Side-chain substitutions in a minibinder against a phage tail assembly protein

The target was a phage tail assembly protein, represented by this sequence: MAKLPDYLKFNHETGHCDITLSRPLKIAGVDVSVLRMREPTVADQEIASDMGGSDAAREIQTFANLCEQAPDDIRRLPLKDYKRLQSAYISFLD

The starting minibinder was: NNFFYFFSFGFRVFMFVYLFERYRRRGGDEGLEELLEEVVESMSDEELEEMKEEIAEYYDDEDLMEFLERLVEEKNA

Structure prediction before any mutation:
């Protein structure tokens, strides 16, 4: 069985994935080291498909919604941590 | 309706590589193969050529390249 990256922790009962960031992100004055992504649904894809803007903007908004964060906070992630969100999303598809 | 088409090209390449790693580690997987096929189906011929170039440049993985080329051939059959 393929092993998930160390920074992803899935909870099968709640359907969330906890994503450990490589370094804390300051959100509303608080250091956040873990983002929690809920399982994407068809409705989430439909909402993203209906958005205007660039592919990148839609993707950022999708992750913001799934993690219940502001898009601007997602935009402030280091690229390596943004890729951790991408990995979490992909892992839900498996 | 292929739901991968609204994702950026770069993310779709990353998806393909990530899913292939899981596919390979499992020794094959029908569900993962279907996802991999859907990623290829979401791409134009120009995007598929660009993906091959990126894989050759950044990943240097003969198994990945061979698998991608097989799926592209099947798409065009």
């Amino acid at each position: 069985m393929a092993k998930l990256p160390d920074y992803l922790k899935f909870n099968h009962e709640t359907g969330h994935c906890d994503i450990t960031l490589s370094r804390p992100l300051k959100i509303a004055g608080v250091d956040v080291s873990v983002l929690r992504m809920r399982e994407p649904t068809v409705a989430d894809q439909e909402i993203a498909s209906d958005m205007g803007g660039s592919d990148a903007a839609r993707e950022i908004q999708t992750f913001a919604n799934l993690c219940e964060q502001a898009p601007d906070d997602i935009r402030r992630l280091p690229l390596k941590d943004y890729k951790r969100l991408q990995s979490a999303y992909i892992s839900f598809l498996d | 309706n292929n739901f991968f088409y609204f994702f950026s090209f770069g993310f779709r390449v990353f998806m393909f590589v990530y899913l292939f790693e899981r596919y390979r580690r499992r020794g094959g997987d029908e569900g993962l193969e279907e996802l991999l096929e859907e990623v290829v189906e979401s791409m134009s011929d120009e995007e598929l050529e660009e993906m091959k170039e990126e894989i050759a440049e950044y990943y240097d993985d003969e198994d990945l390249m061979e698998f991608l080329e097989r799926l592209v051939e099947e798409k065009n059959a």

All structures and effects on binding described here were computed, not measured.

1. The binder substitution F11L was predicted to weaken binding greatly, and the starting design was retained. In the binder's first helix, Phe11 had rested against target residues Glu59, Phe63, Gln86, Tyr89 and Ile90. With leucine there, the binder could not be placed reliably on the target. The smaller, nonaromatic side chain probably could not fill this broad, partly aromatic site.

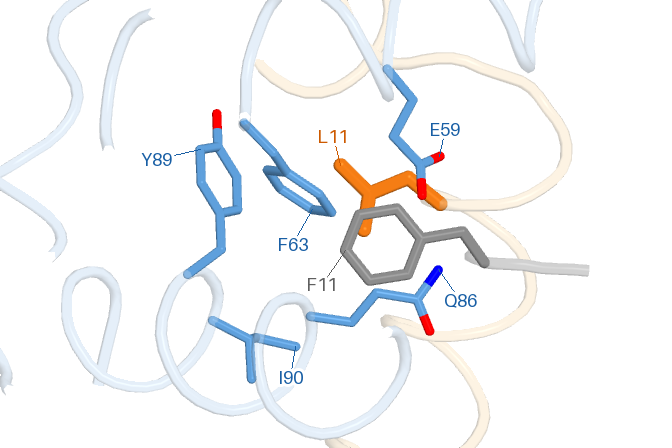
F11L, with the old side chain in gray, the new one in orange, and target residues Glu59, Phe63, Gln86, Tyr89 and Ile90 in blue. Throughout, dashed lines are the polar contacts of just the one model drawn; the discussion ignores those that don't recur across predictions.

2. The F14Y variant scored above the starting design and became the best design so far. Tyrosine preserved the packing of this first-helix position against target Gln86 and Ile90 and added a hydrogen bond to target Ser87. The benefit may have come from keeping the ring while offering a hydroxyl to a partly polar surface.

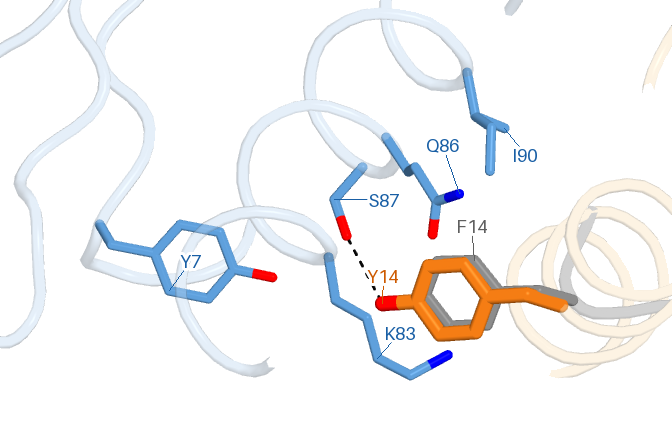
F14Y beside target residues Lys83, Gln86, Ser87 and Ile90.

3. Together, G31H and L35I in the second helix were predicted to boost binding, and both were carried forward. Gly31 had made no lasting contact, whereas His31 formed a hydrogen bond to the backbone of target Leu93 and lay against target Asp94. Ile35 met target Leu93, as leucine had. Elsewhere, the backbone of binder Ser8 gained a hydrogen bond to target Glu59, and binder Arg22 gained one to target Ser91. The histidine contacts offered a plausible explanation, but this variant did not separate the two substitutions.

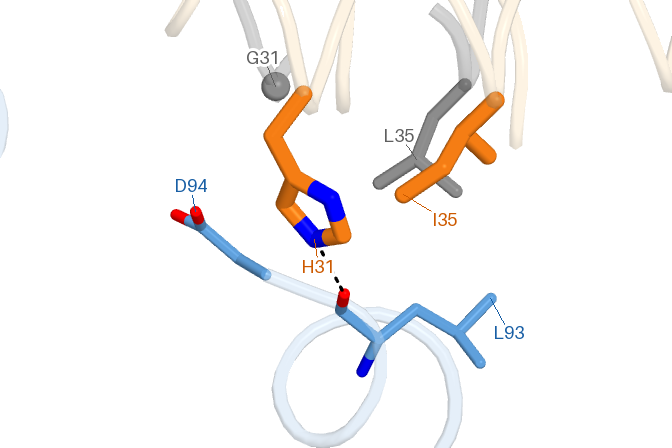
G31H and L35I with target residues Leu93 and Asp94.

4. Y18T was predicted to strengthen binding and was kept. On the first helix, Tyr18 had touched target Ser87 and Ile90 and formed a hydrogen bond to target Ser91. Threonine retained only the Ile90 contact, and binder Tyr14 also lost its hydrogen bond to target Ser87. These losses did not explain the improvement, although they suggested that neither hydrogen bond was essential.

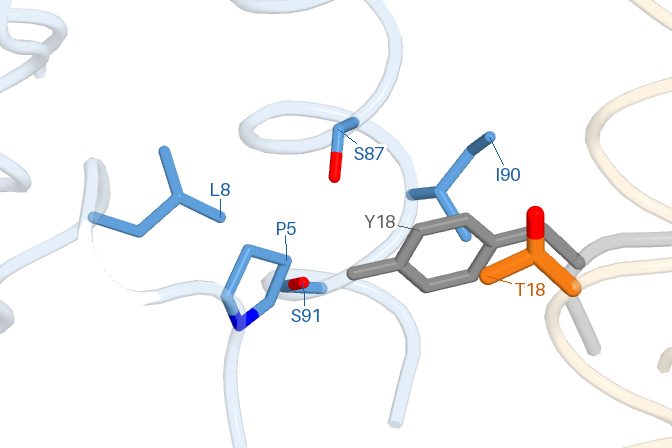
Y18T near target residues Ser87, Ile90 and Ser91.

5. With Y14Q, the binder scored below the best design so far, so Tyr14 stayed. Glutamine contacted the same target residues, Gln86 and Ile90. The difference may have lain in the quality of the packing, since a flexible amide offers less rigid, nonpolar surface than an aromatic ring.

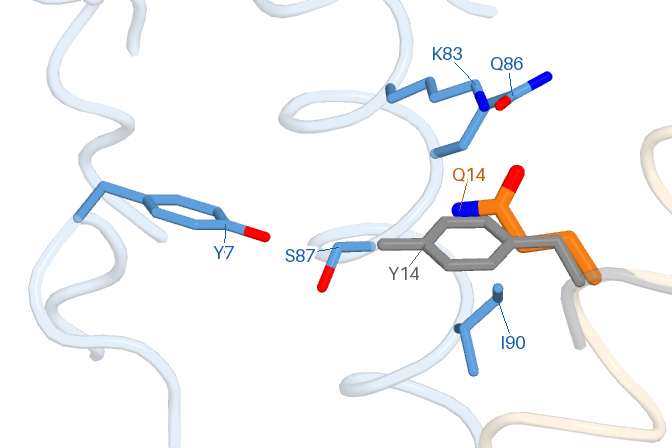
Y14Q with target residues Lys83, Gln86, Ser87 and Ile90.

6. A variant combining F4Q, R26N and H31R was predicted to diminish binding sharply and was discarded. Binder Phe4 had lain against target Leu93, binder Arg26 had formed a salt bridge with target Asp94, and binder His31 had engaged both of those residues. No dependable model of the complex emerged afterward. All three substitutions altered partners of the target's C-terminal end, which may have loosened the hold there, but none could be blamed individually.

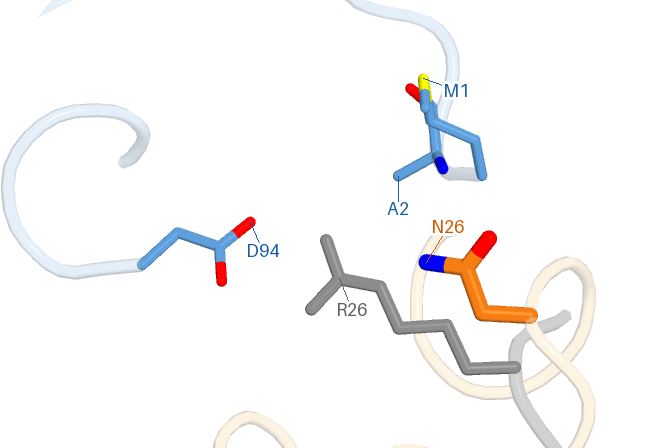
R26N near target residues Met1, Ala2 and Asp94.

7. S8T, in the binder's N-terminal loop, was predicted to boost binding and was adopted. Serine had made both backbone and side-chain hydrogen bonds to target Glu59. Threonine preserved them and also packed against target Asp55, Ala56 and Glu59, while binder Tyr14 gained contact with target Lys83. The extra methyl group probably improved the fit without sacrificing the hydroxyl.

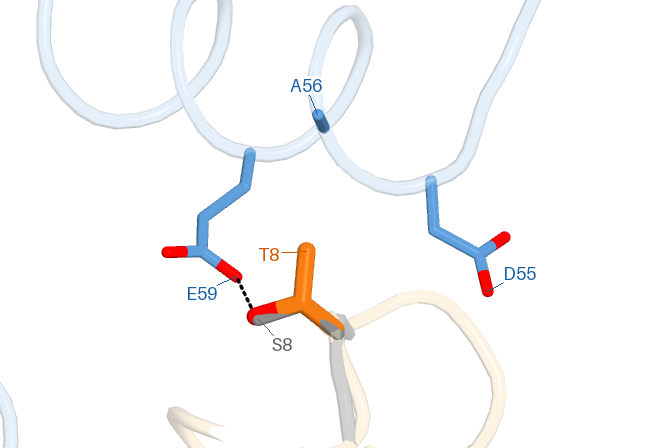
S8T alongside target residues Asp55, Ala56 and Glu59.

8. Y58E left predicted binding about the same and was not retained. At this position in the binder's third helix, neither tyrosine nor glutamate made persistent contact with the target, which probably explained why trading a ring for a negative charge mattered so little.

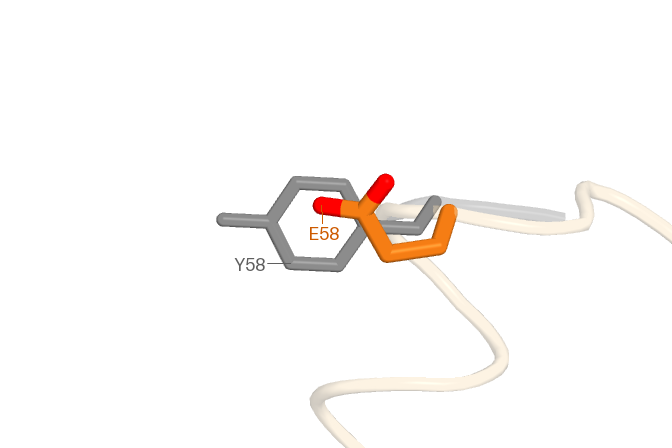
Y58E on the binder, with no target residue close enough to be drawn.

9. The H31S variant scored below the best design so far, and histidine was kept. His31 had formed a hydrogen bond to the backbone of target Leu93 and leaned on target Asp94, but serine maintained neither interaction. It was probably too short to span the gap, which suggested that this position needed reach as well as polarity.

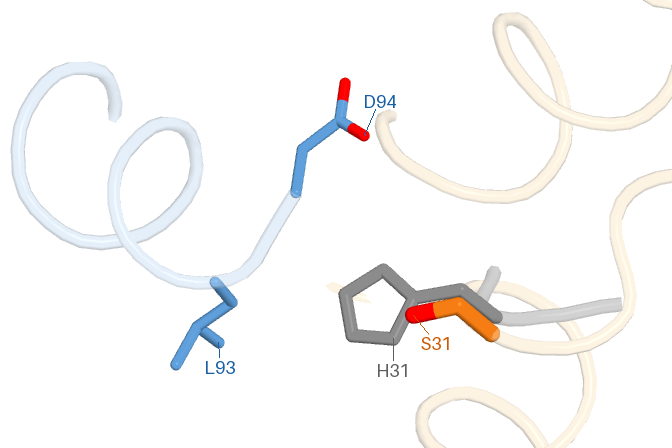
H31S with target residues Leu93 and Asp94.

10. L32F, in the second helix, was predicted to weaken binding markedly, and Leu32 remained. Phenylalanine still touched target Asp94, as leucine had, but binder His31 lost its packing against that residue and binder Arg22 lost its packing against target Ser91. The bulkier ring may have displaced its neighbors around the end of the target chain.

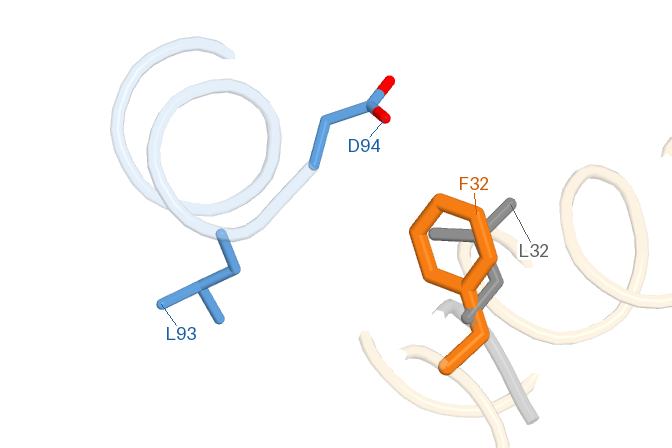
L32F beside target residues Leu93 and Asp94.

11. The Y5S variant scored about level with the best design so far and was not carried forward. In the binder's N-terminal loop, Tyr5 had only grazed target Asp55, and serine found no regular partner. The tyrosine ring therefore seemed to have contributed little to the interface.

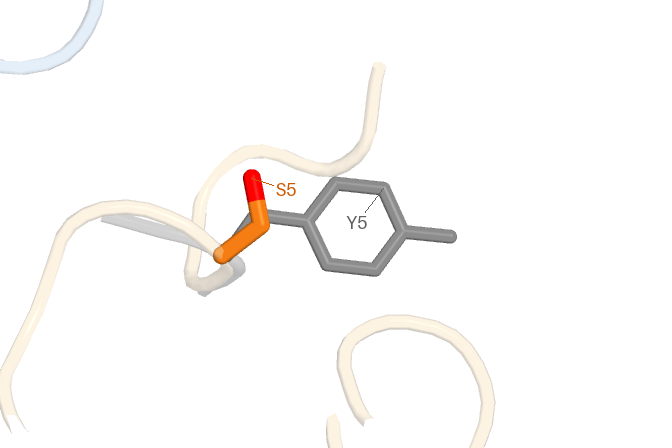
Y5S on the binder, with no target residue near enough to appear.

12. R26W was predicted to diminish binding substantially and was set aside. The substitution exchanged the first helix's salt bridge from Arg26 to target Asp94 for a contact with target Ala2, and binder Arg22 no longer packed against target Ser91. A neutral indole against a small alanine was apparently a poor replacement for a pair of opposite charges.

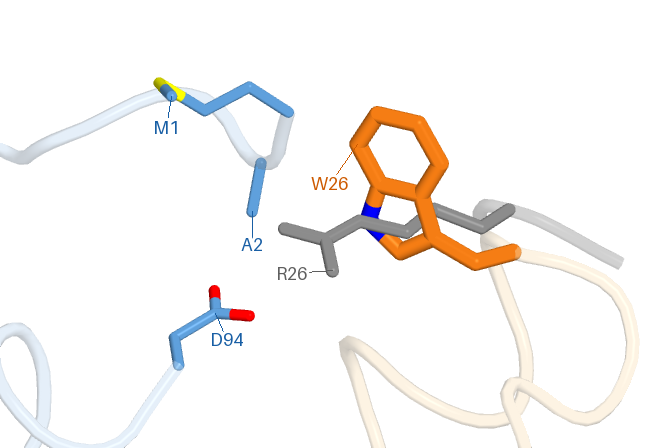
R26W with target residues Met1, Ala2 and Asp94.

13. With F7V, the binder scored far below the best design so far, and Phe7 was retained. From the N-terminal loop, its ring had reached target Gln45, Glu59 and Tyr89, whereas valine merely brushed target Asp55 and Glu59. Contacts shifted all along the loop. Binder Phe3, Tyr5 and Phe6 picked up target Leu93, Ser49 and Thr62, respectively, while binder Phe4, Phe6 and Thr8 lost their packing against target Leu93, Ser49 and Glu59. The large ring probably both filled its own site and held its neighbors in register.

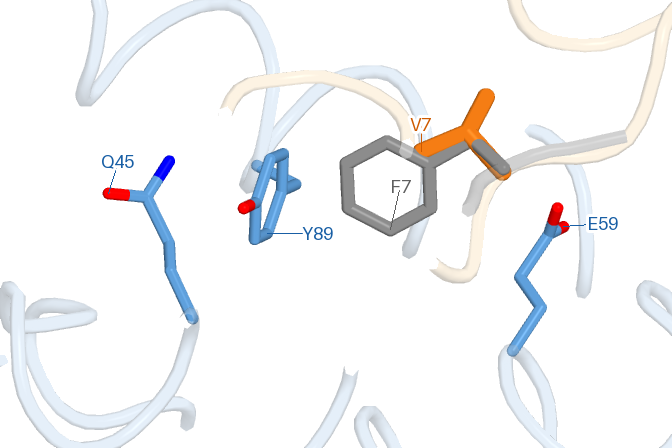
F7V near target residues Gln45, Glu59 and Tyr89.

14. The combination of F7Y, T18Y and R26M was predicted to weaken binding greatly, and none of the three was kept. Binder Tyr7 gained a hydrogen bond to target Tyr89 but lost contact with target Gln45. Binder Tyr18 and Tyr14 recovered their hydrogen bonds to target Ser91 and Ser87, respectively. Met26, however, gave up the salt bridge with target Asp94 and scarcely reached target Ala2. Binder Thr8, Met15 and Arg22 also lost packing against target Glu59, Leu93 and Ser91, in that order. The missing charge was a plausible cause, given R26W, but the substitutions could not be judged separately.

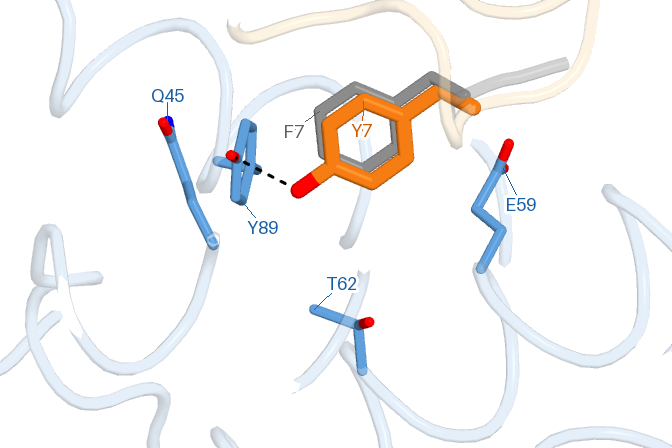
F7Y among target residues Gln45, Glu59, Thr62 and Tyr89.

15. T8K scored far below the best design so far, so threonine stayed. Lysine preserved the backbone hydrogen bond to target Glu59 but lost the side-chain bond and the packing against target Asp55, Ala56 and Glu59. No salt bridge appeared despite the acidic surroundings. The site seemed to suit a short hydroxyl-bearing residue better than a long, positively charged one.

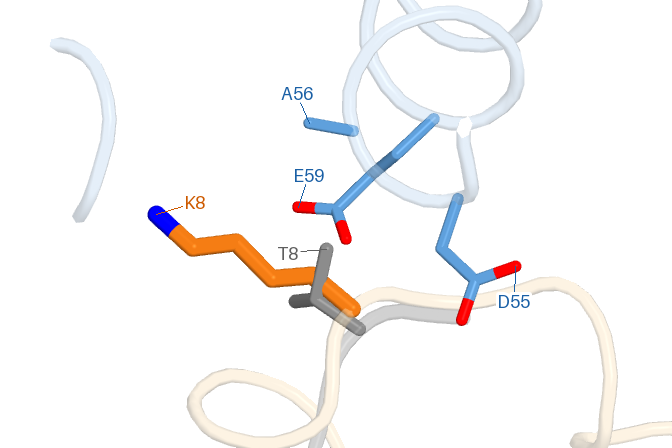
T8K beside target residues Asp55, Ala56 and Glu59.

16. For M15Y, binding was predicted to diminish steeply, and the variant was dropped. Met15, on the first helix, had lain against target Ile90 and Leu93, but with tyrosine no bound arrangement could be trusted. Flexible methionine probably adapted to this aliphatic patch in a way that a rigid ring with a polar tip could not.

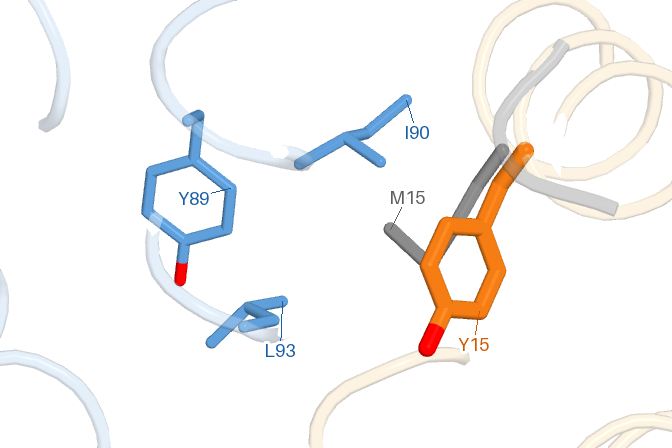
M15Y with target residues Tyr89, Ile90 and Leu93.

17. Pairing F7M with R26F gave a variant that scored far below the best design so far, and it was rejected. Binder Phe7 had contacted target Gln45, Glu59 and Tyr89, and binder Arg26 had paired with target Asp94. The new complex was too uncertain for contacts to be assigned. The result agreed with the earlier single substitutions at these positions, although it did not reveal which loss mattered more.

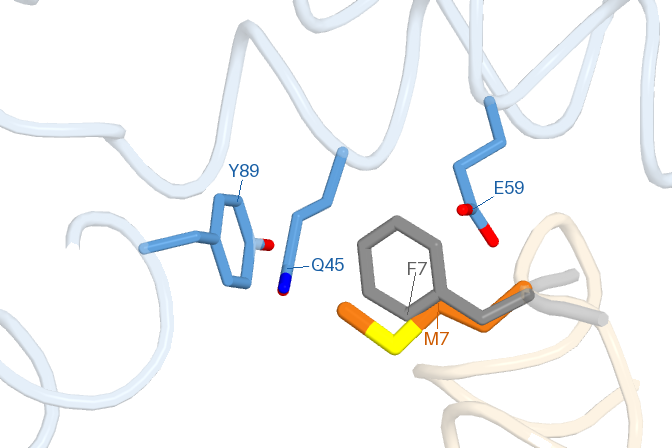
F7M near target residues Gln45, Glu59 and Tyr89.

18. The combination of Y5W, F6V and L64M was predicted to strengthen binding, and all three were kept. Trp5 settled against target Ser49, where tyrosine had only skimmed target Asp55. Val6 retained the contact of Phe6 with target Ser49 and restored two interactions seen in the starting design, packing against target Ala48 and making a backbone hydrogen bond to target Arg58. Binder Phe3 gained contact with target Glu46. In the fourth helix, neither Leu64 nor Met64 engaged the target consistently. A better-seated loop was a likely explanation, but no single substitution could be credited.

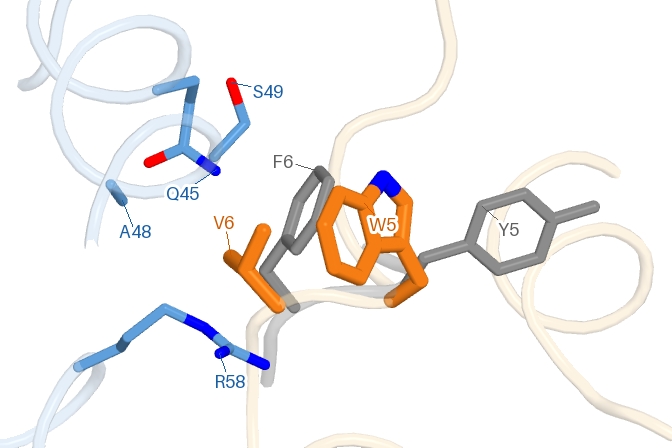
Y5W and F6V with target residues Gln45, Ala48, Ser49 and Arg58.

Variant 18 was the best design overall. It carried Y5W, F6V, S8T, F14Y, Y18T, G31H, L35I and L64M, scored far above the starting design, and had a confidently predicted interface. Its sequence was: NNFFWVFTFGFRVYMFVTLFERYRRRGGDEHLEEILEEVVESMSDEELEEMKEEIAEYYDDEDMMEFLERLVEEKNA

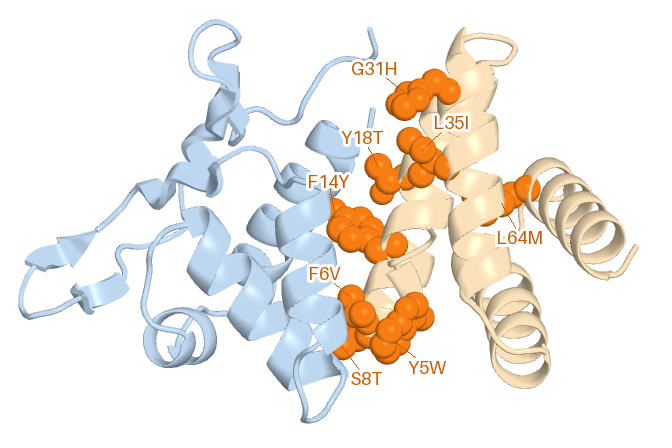
The final complex, with the target in pale blue, the binder in pale orange, and side chains that differ from the start as orange spheres.

The predictions favored a binder with an aromatic and aliphatic center. Binder Phe7 and Phe11 covered the surface around target Glu59 and Tyr89, a flexible Met15 met target Ile90 and Leu93, and tyrosine served better at binder position 14 than phenylalanine or glutamine. At binder position 18, a small threonine was preferred to tyrosine despite making less contact. In the binder's loop, the predictions favored the compact, hydroxyl-bearing Thr8 against target Glu59, with Trp5 and Val6 beside target Ser49 supported only as part of a combined change.

Around target Leu93 and Asp94, the favored binder offered a positive charge at position 26, the hydrogen-bonding reach of histidine at 31, and leucine rather than phenylalanine at 32. Binder Arg22 also paired with target Asp94, although it was never varied. The predictions argued against shrinking binder Phe7 or Phe11, placing aromatic rings at positions 15 or 32, putting lysine at position 8, or removing the charge of Arg26. Extra hydrogen bonds alone did not ensure stronger predicted binding, and every favored variant preserved the central phenylalanines and that arginine.